Substitutions in a Helical Minibinder Against CheW

The binder covers a largely nonpolar surface of Enterocloster CheW, the purine-binding chemotaxis protein. Strands and loops form most of this site, with a few helical residues at one side. The binder has 65 residues and lays two helices across it.

Target sequence: MQADYERELLGFTGRERNYAVELSYVEEICFDIKISKIPCLPHYFIGMFHYRGAILPVAQLEEQSKDEQKRQVLLVLSCNGYRLGVVIPGDPYVISFEELKRIEHPEQPEFEGVWKVQDILRAGRGLTFLLDVEKTVEAMVIYK

Starting binder sequence: MTKEERFEALREEEERTQKALGRVMLELSKHVFGMSPDDVIQAVYDVGAENQKRFDKLFAEIENS

Co-folded model of the target and the binder:
């Protein structure tokens, strides 16, 4: 069971909440990016990014301020053949397995639209929402 | 229909249109095409801009009716 004990999460701090994703979904972290804004999209999409000869949609969990837009970091997530960029306002950080403490399972309220939460943890810089990348991407594709 | 009912119906159509373009963007992320990535991005932008212009006009027409 040795290799299974290291579960690394990538944490990042938003204005409203702390978030994390499993590091296995993170293909790359891009700095000094330029996003091509696309009008008339759902509120969770900003636009598209030209990534290594391909393209991918760019999403946000929280609306970013003008100051935050000056120093955007992009998480490139890969799941089931899809690529999804997620802008974050600051530098992400690794959360080691030893830092993970599950809190009491609070009743999950309603879905937060397209963003799905896998778990809520006391990790990193406090209460942290572990995003369910697979279910989130599924909701973006299959939403009715 | 009342003004409010027309507004809500148009809002629902706008949301469906927005989601459709978003889904296309996600599907494009799975593939590498023979087109330049910047040309594909421009094509997506053009569709979004045309949609936005259309809905802005339609909402304004309801407001002014």
């Amino acid at each position: 069971m040795q290799a299974d004990y290291e579960r690394e999460l990538l944490g990042f701090t938003g204005r409203e909440r702390n978030y994390a994703v499993e590091l296995s979904y993170v293909e790359e972290i891009c700095f000094d990016i330029k996003i091509s804004k696309i009008p008339c999209l759902p509120h969770y999409f900003i636009g598209m990014f030209h990534y290594r000869g391909a393209i991918l949609p760019v999403a946000q969990l929280e609306e970013q301020s003008k100051d935050e837009q000056k120093r955007q970091v992009l998480l490139v997530l890969s799941c089931n053949g899809y690529r999804l960029g997620v802008v974050i306002p600051g530098d992400p950080y690794v959360i080691s397995f030893e830092e993970l403490k599950r809190i009491e399972h609070p009743e999950q309220p309603e879905f937060e639209g397209v963003w799905k939460v896998q778990d809520i943890l006391r990790a990193g810089r406090g209460l942290t929402f572990l995003l369910d990348v697979e279910k989130t991407v599924e909701a973006m594709v299959i939403y009715k | 229909m009342t003004k409010e009912e027309r507004f809500e119906a148009l809002r629902e159509e706008e949301e469906r249109t927005q989601k459709a373009l978003g889904r296309v963007m996600l599907e494009l992320s799975k593939h590498v095409f023979g087109m330049s990535p910047d040309d594909v991005i421009q094509a997506v932008y053009d569709v979004g801009a045309e949609n936005q212009k259309r809905f802005d006009k339609l909402f304004a027409e309801i407001e002014n009716s």

Binder helix 1 runs from target C40, L41 and P42 toward target P57, Y82 and R83, while helix 2 crosses target H50, I55, M48 and I38. All structures and outcomes here are computed, by predicting each complex and assessing its interface, and none is measured. Each mutant is made from and compared with the template, the best binder so far, which is replaced only when a mutant ranks better.

The first mutant is G48M. The glycine, in helix 2, only grazes target P39 and C40. This mutant ranks far worse, and its position on CheW cannot be predicted reliably. The helix probably passes too close to the target loop to leave room for a long side chain.

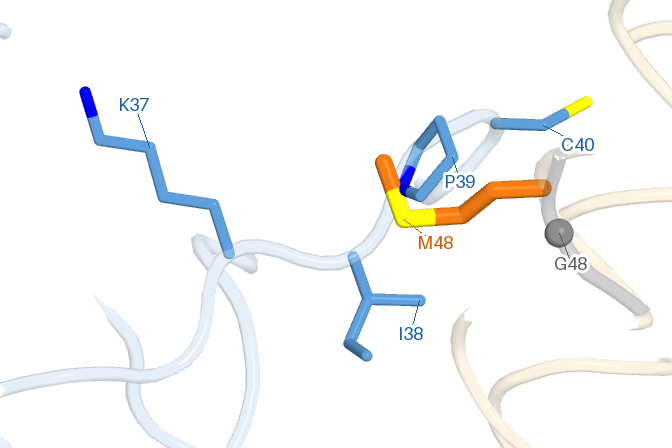
G48M laid onto the template's pose, with the old residue gray, the new side chain orange, and target K37, I38, P39 and C40 blue. Here and below, any dashes link polar atoms that lie close in one sampled model; the text follows the consensus of the predictions, so the two can differ.

Next door, A49W replaces an alanine that lightly brushes target P39. The ranking hardly moves. Tryptophan does lie against that proline, as aromatic rings often do, but the contact may be too peripheral to matter.

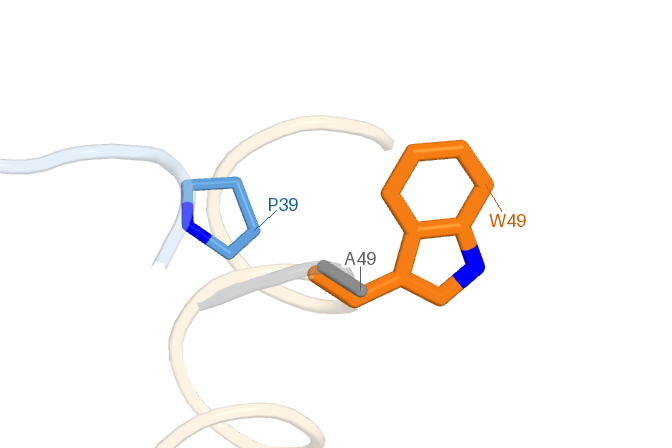
A49W beside target P39.

V44Y alters a helix 2 valine that rests on target I38 and M48. The mutant is expected to be a much weaker binder. No dependable complex emerges, which suggests that a space suited to valine cannot take a large ring with a polar hydroxyl.

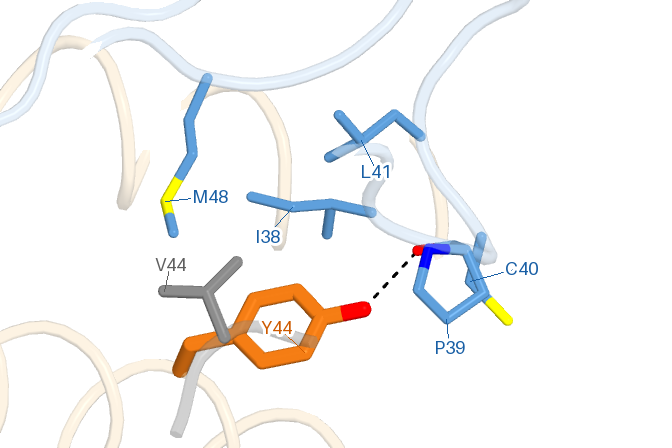
V44Y with target I38, L41 and M48.

In helix 1, L21F changes a leucine that contacts target L41. Mutant and template rank about equally. The phenylalanine keeps that contact and also reaches target I38, while binder M25 loses touch with target G47, so gain and loss may cancel.

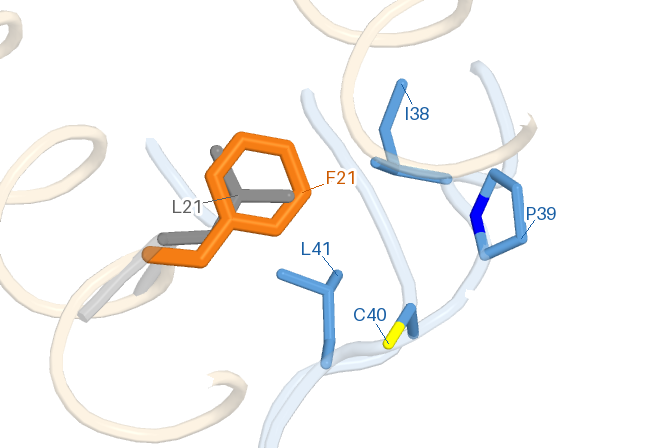
L21F with target I38, P39, C40 and L41.

I41T replaces a helix 2 isoleucine lying against target M48, H50 and I55. Predicted binding is essentially unchanged. Threonine gives up this packing but forms a hydrogen bond to target H50, which plausibly compensates.

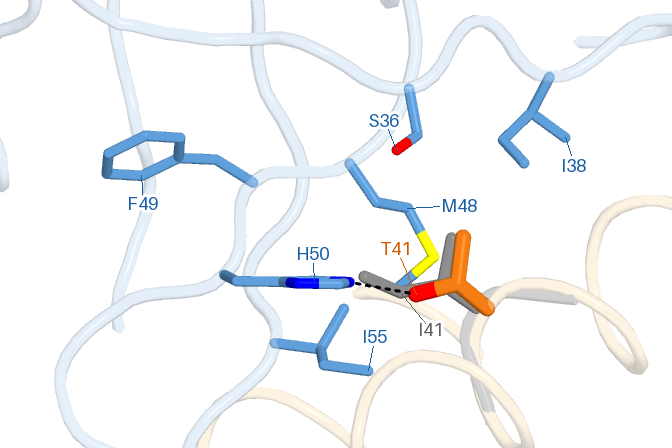
I41T with target I38, M48, H50 and I55.

K19H/V40M changes both helices: the lysine touches target Y143, and the valine touches target I55. The pair ranks better and becomes the template. Binder H19 hydrogen bonds to the backbone of target M140 and lies against target I142 and Y143. Binder M40 stays on target I55, and binder R16 now meets target Y143. A ring that both packs and hydrogen bonds is an appealing explanation, but neither substitution is tested alone.

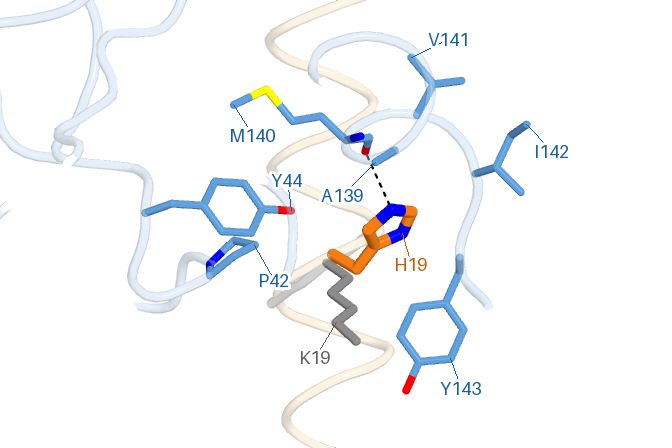
K19H with target M140, V141, I142 and Y143.

F55Q replaces a helix 2 phenylalanine that makes only glancing contact with target C40. The mutant ranks far worse, and the prediction settles on no trustworthy arrangement. So slight a contact does not explain the loss; the ring may instead help hold the binder's own helices together.

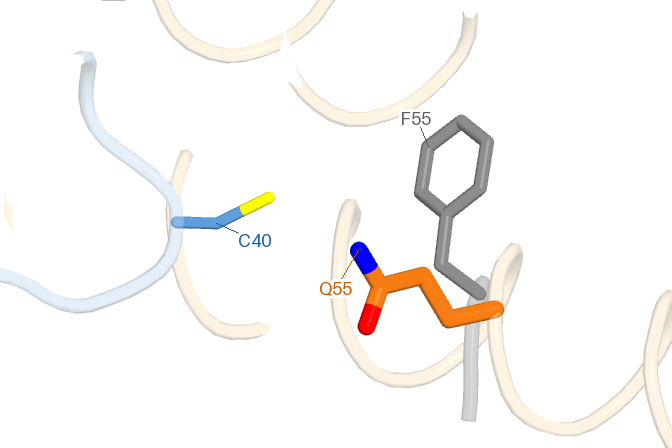
F55Q laid onto the template's pose, with target C40.

Near the end of helix 2, E63A removes a glutamate that has no consistent partner on CheW. It makes little difference to the ranking. The alanine finds no partner either, as fits a position away from the interface.

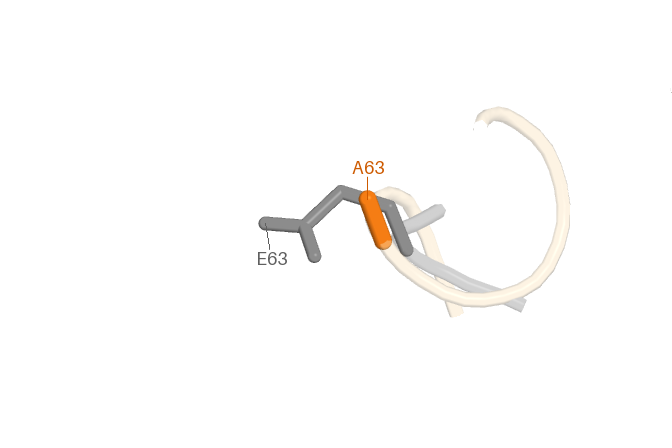
E63A, with no target residue near enough to draw.

E50A removes another helix 2 glutamate without a regular target contact. This mutant is expected to be a stronger binder, and it takes over as the template. Contacts do not account for the gain, since the alanine also stays clear of CheW. Its preference for helices, or the removal of a negative charge, may contribute.

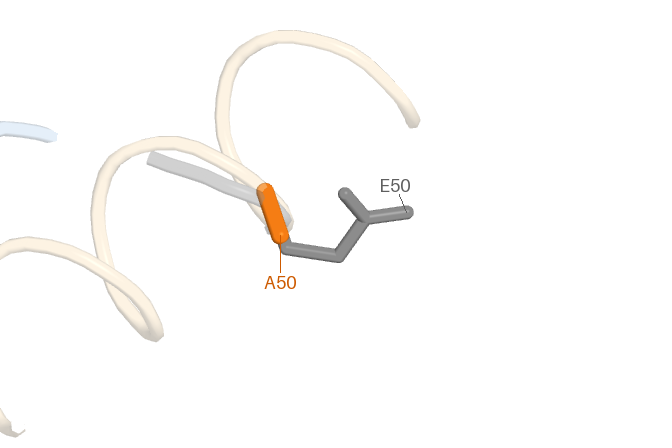
E50A, with no target residue in drawing range.

In G22I/Q52Y, the helix 1 glycine skims target L41, P42 and F45, while the helix 2 glutamine touches target C40 and hydrogen bonds to its backbone. The result is level with the template. Isoleucine settles against target P42 and F45, but tyrosine loses the hydrogen bond and scarcely reaches the cysteine. Among other shifts, binder H19 moves its hydrogen bond from target M140 to target Y44. Added packing in one helix may offset a lost anchor in the other.

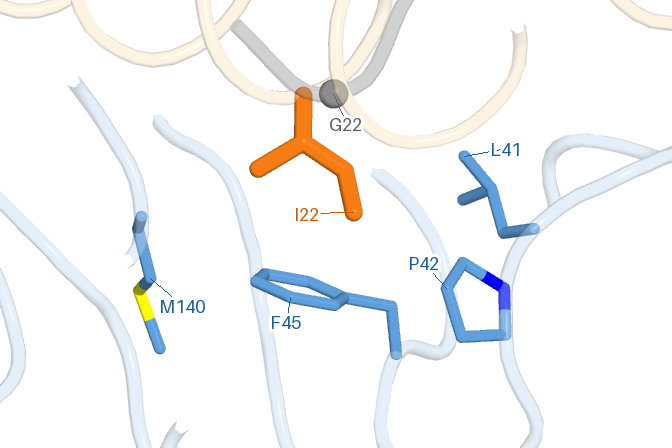
G22I with target L41, P42, F45 and M140.

E27M/K30L replaces two charged residues in helix 1. The glutamate lies against target Y82 and hydrogen bonds to it, and the lysine runs along target G81 and Y82. This mutant ranks worse. Leucine preserves the lysine's contacts, but methionine only grazes target Y82 and V141. Binder H19 also loses its bond to target M140, and binder L26 shifts from target F45 to V141. The missing hydrogen bonds are a likely cause, though the two substitutions cannot be separated.

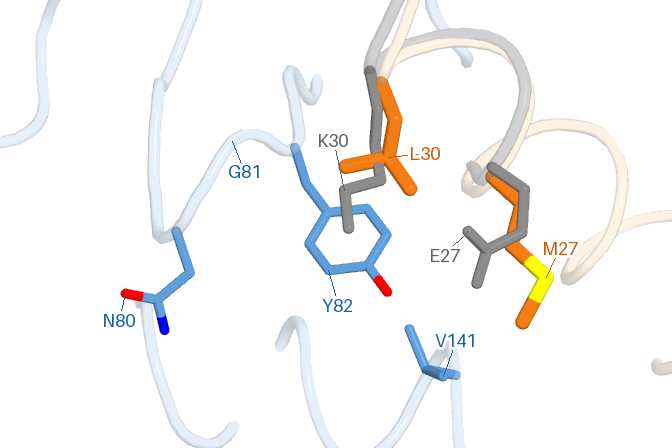
E27M/K30L with target N80, G81, Y82 and V141.

F33H falls in the loop between the binder's helices, where the phenylalanine makes no lasting contact with CheW. The mutant ranks better and is carried forward as the template. Histidine does not engage the target either, and binder M25 loses its contact with target G47, so the interface offers no clear reason. A more polar residue may simply suit this loop.

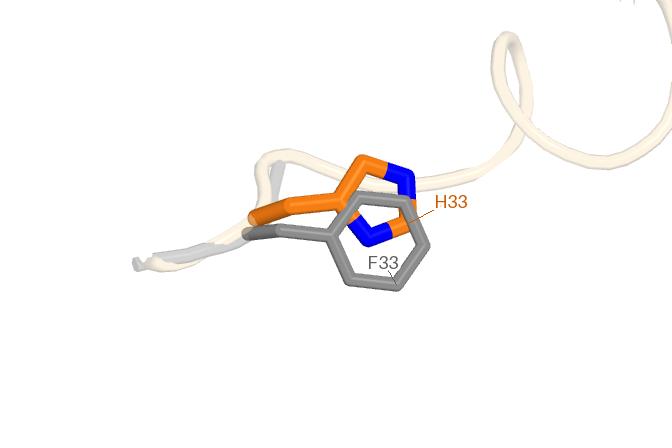
F33H, with no target residue close enough to show.

Q18F/H19V changes neighbours in helix 1. The glutamine covers target C40, L41 and P42, and the histidine touches target Y143 while bonding to the backbone of target M140. A weaker binder is predicted. Phenylalanine keeps the glutamine's partners, and valine meets target P42 and Y143, but its side chain cannot hydrogen bond. Binder L26 again moves from target F45 to V141. Either the lost bond or the altered packing could be responsible.

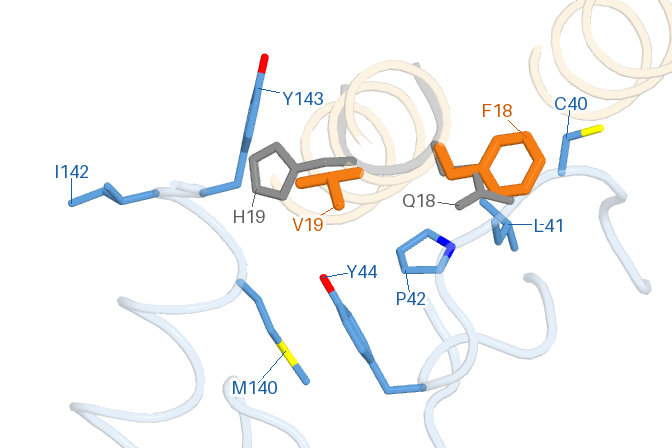
Q18F/H19V with target C40, L41, P42, M140 and Y143.

R16Y replaces a helix 1 arginine that leans on target Y143. The mutant ranks much as the template does. Tyrosine leans on the same residue, and binder M25 regains target G47. Apparently either a long side chain or a ring can supply the contact at position 16.

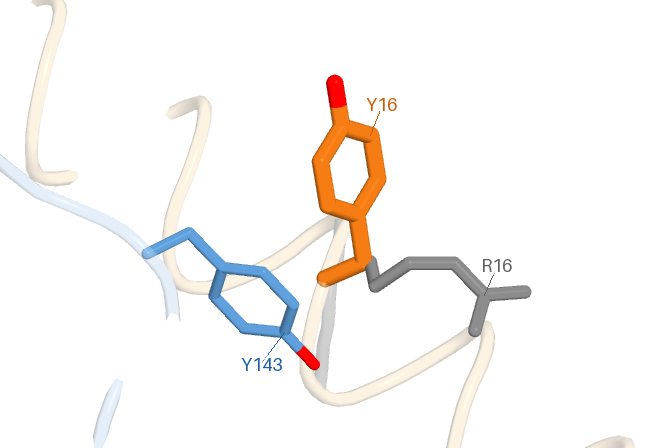
R16Y beside target Y143.

L26Y alters a helix 1 leucine seated among target F45, P57, Y82 and M140. It ranks worse. Of those partners the tyrosine keeps only target Y82, adding target V141, and binder H19 and E27 both lose their hydrogen bonds. The larger, more polar ring probably fits this hydrophobic hollow poorly and disturbs its neighbours.

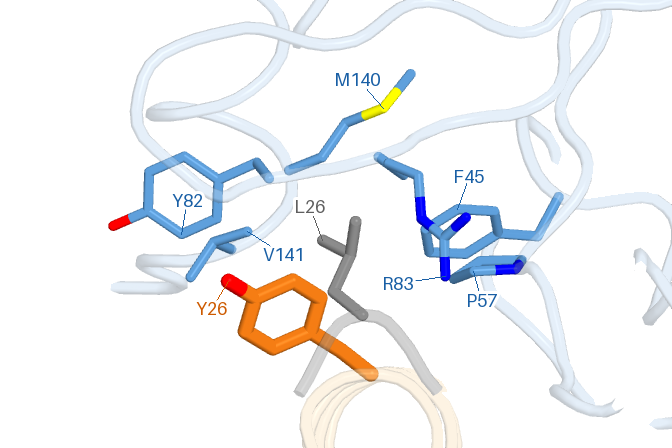
L26Y with target F45, P57, Y82, M140 and V141.

P37N/A49Q makes two changes in helix 2, where the proline rests on target H50 and G53 and the alanine brushes target P39. The expected result is a far weaker binder. Asparagine contacts target H50 and I55 and hydrogen bonds to the backbone of target G53, while glutamine still hardly reaches target P39. Binder I41 loses target M48, but so did the tolerated I41T, so the contacts explain little. Proline may be needed to shape the start of the helix, although the glutamine cannot be ruled out as the cause.

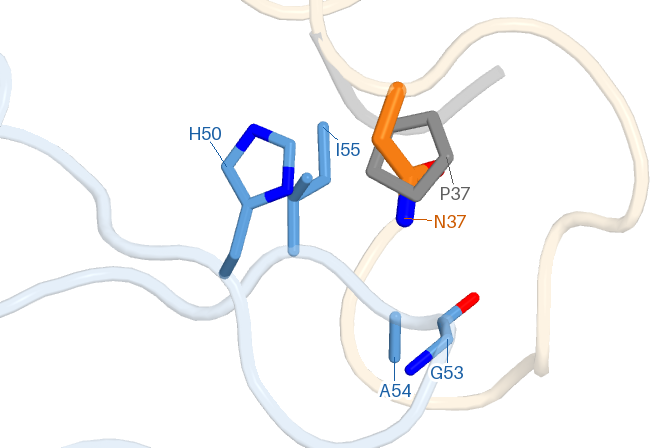
P37N with target H50, G53, A54 and I55.

R23N shortens a helix 1 arginine that lies against target V141. The ranking stays about the same. Asparagine hydrogen bonds to the backbone of that valine, while binder E27 loses its packing against target Y82, in what seems an even exchange.

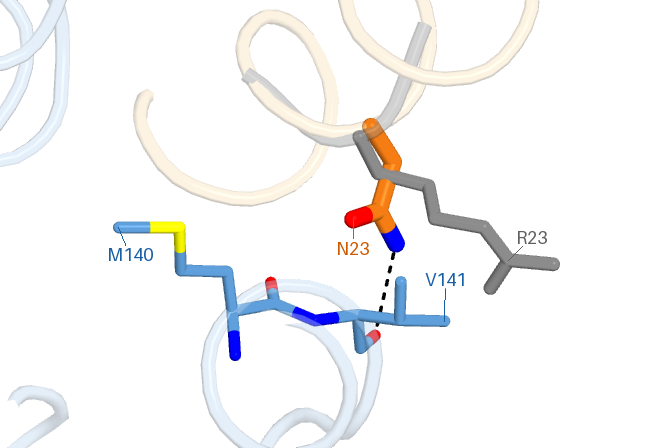
R23N with target M140 and V141.

The best design of the series is K19H/F33H/V40M/E50A. It ranks far better than the starting binder, and its interface is predicted with confidence.

Final binder sequence: MTKEERFEALREEEERTQHALGRVMLELSKHVHGMSPDDMIQAVYDVGAANQKRFDKLFAEIENS

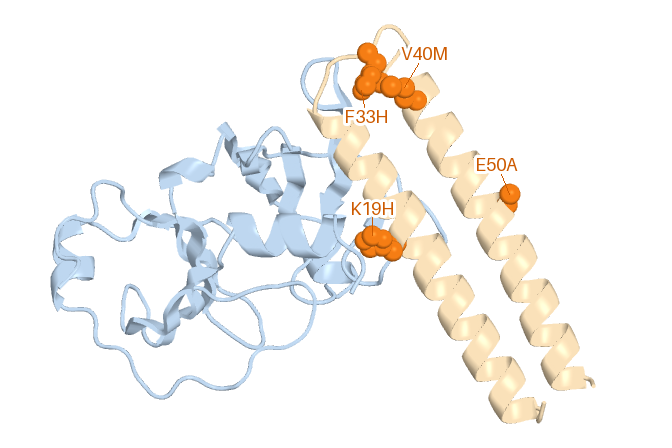
The final complex, with CheW pale blue, the binder pale orange, and the side chains that differ from the start as orange spheres.

Against this surface of CheW, the predictions favor a closely fitted aliphatic core bordered by hydrogen bonds. Binder L26 suits the hollow formed by target F45, P57, Y82 and M140, and binder V44 suits target I38 and M48, with the untested binder M25 packing alongside. At the border, binder H19 bonds to the backbone of target M140 and binder E27 to target Y82; the double mutants that make either one nonpolar rank worse. Binder S29, D38 and Q52 supply further hydrogen bonds, whose individual worth is untested.

The predictions also favor keeping binder G48, F55 and probably P37, and placing histidine at 33 and alanine at 50 outside the contact surface. Binder positions 16, 21, 23, 41 and 49 each tolerate a different side chain without gain, so an added contact is not enough to improve a design. The changes to avoid are tyrosine at binder positions 26 and 44, a long side chain at 48, a polar replacement at 55, and giving up border hydrogen bonds for nonpolar contact alone.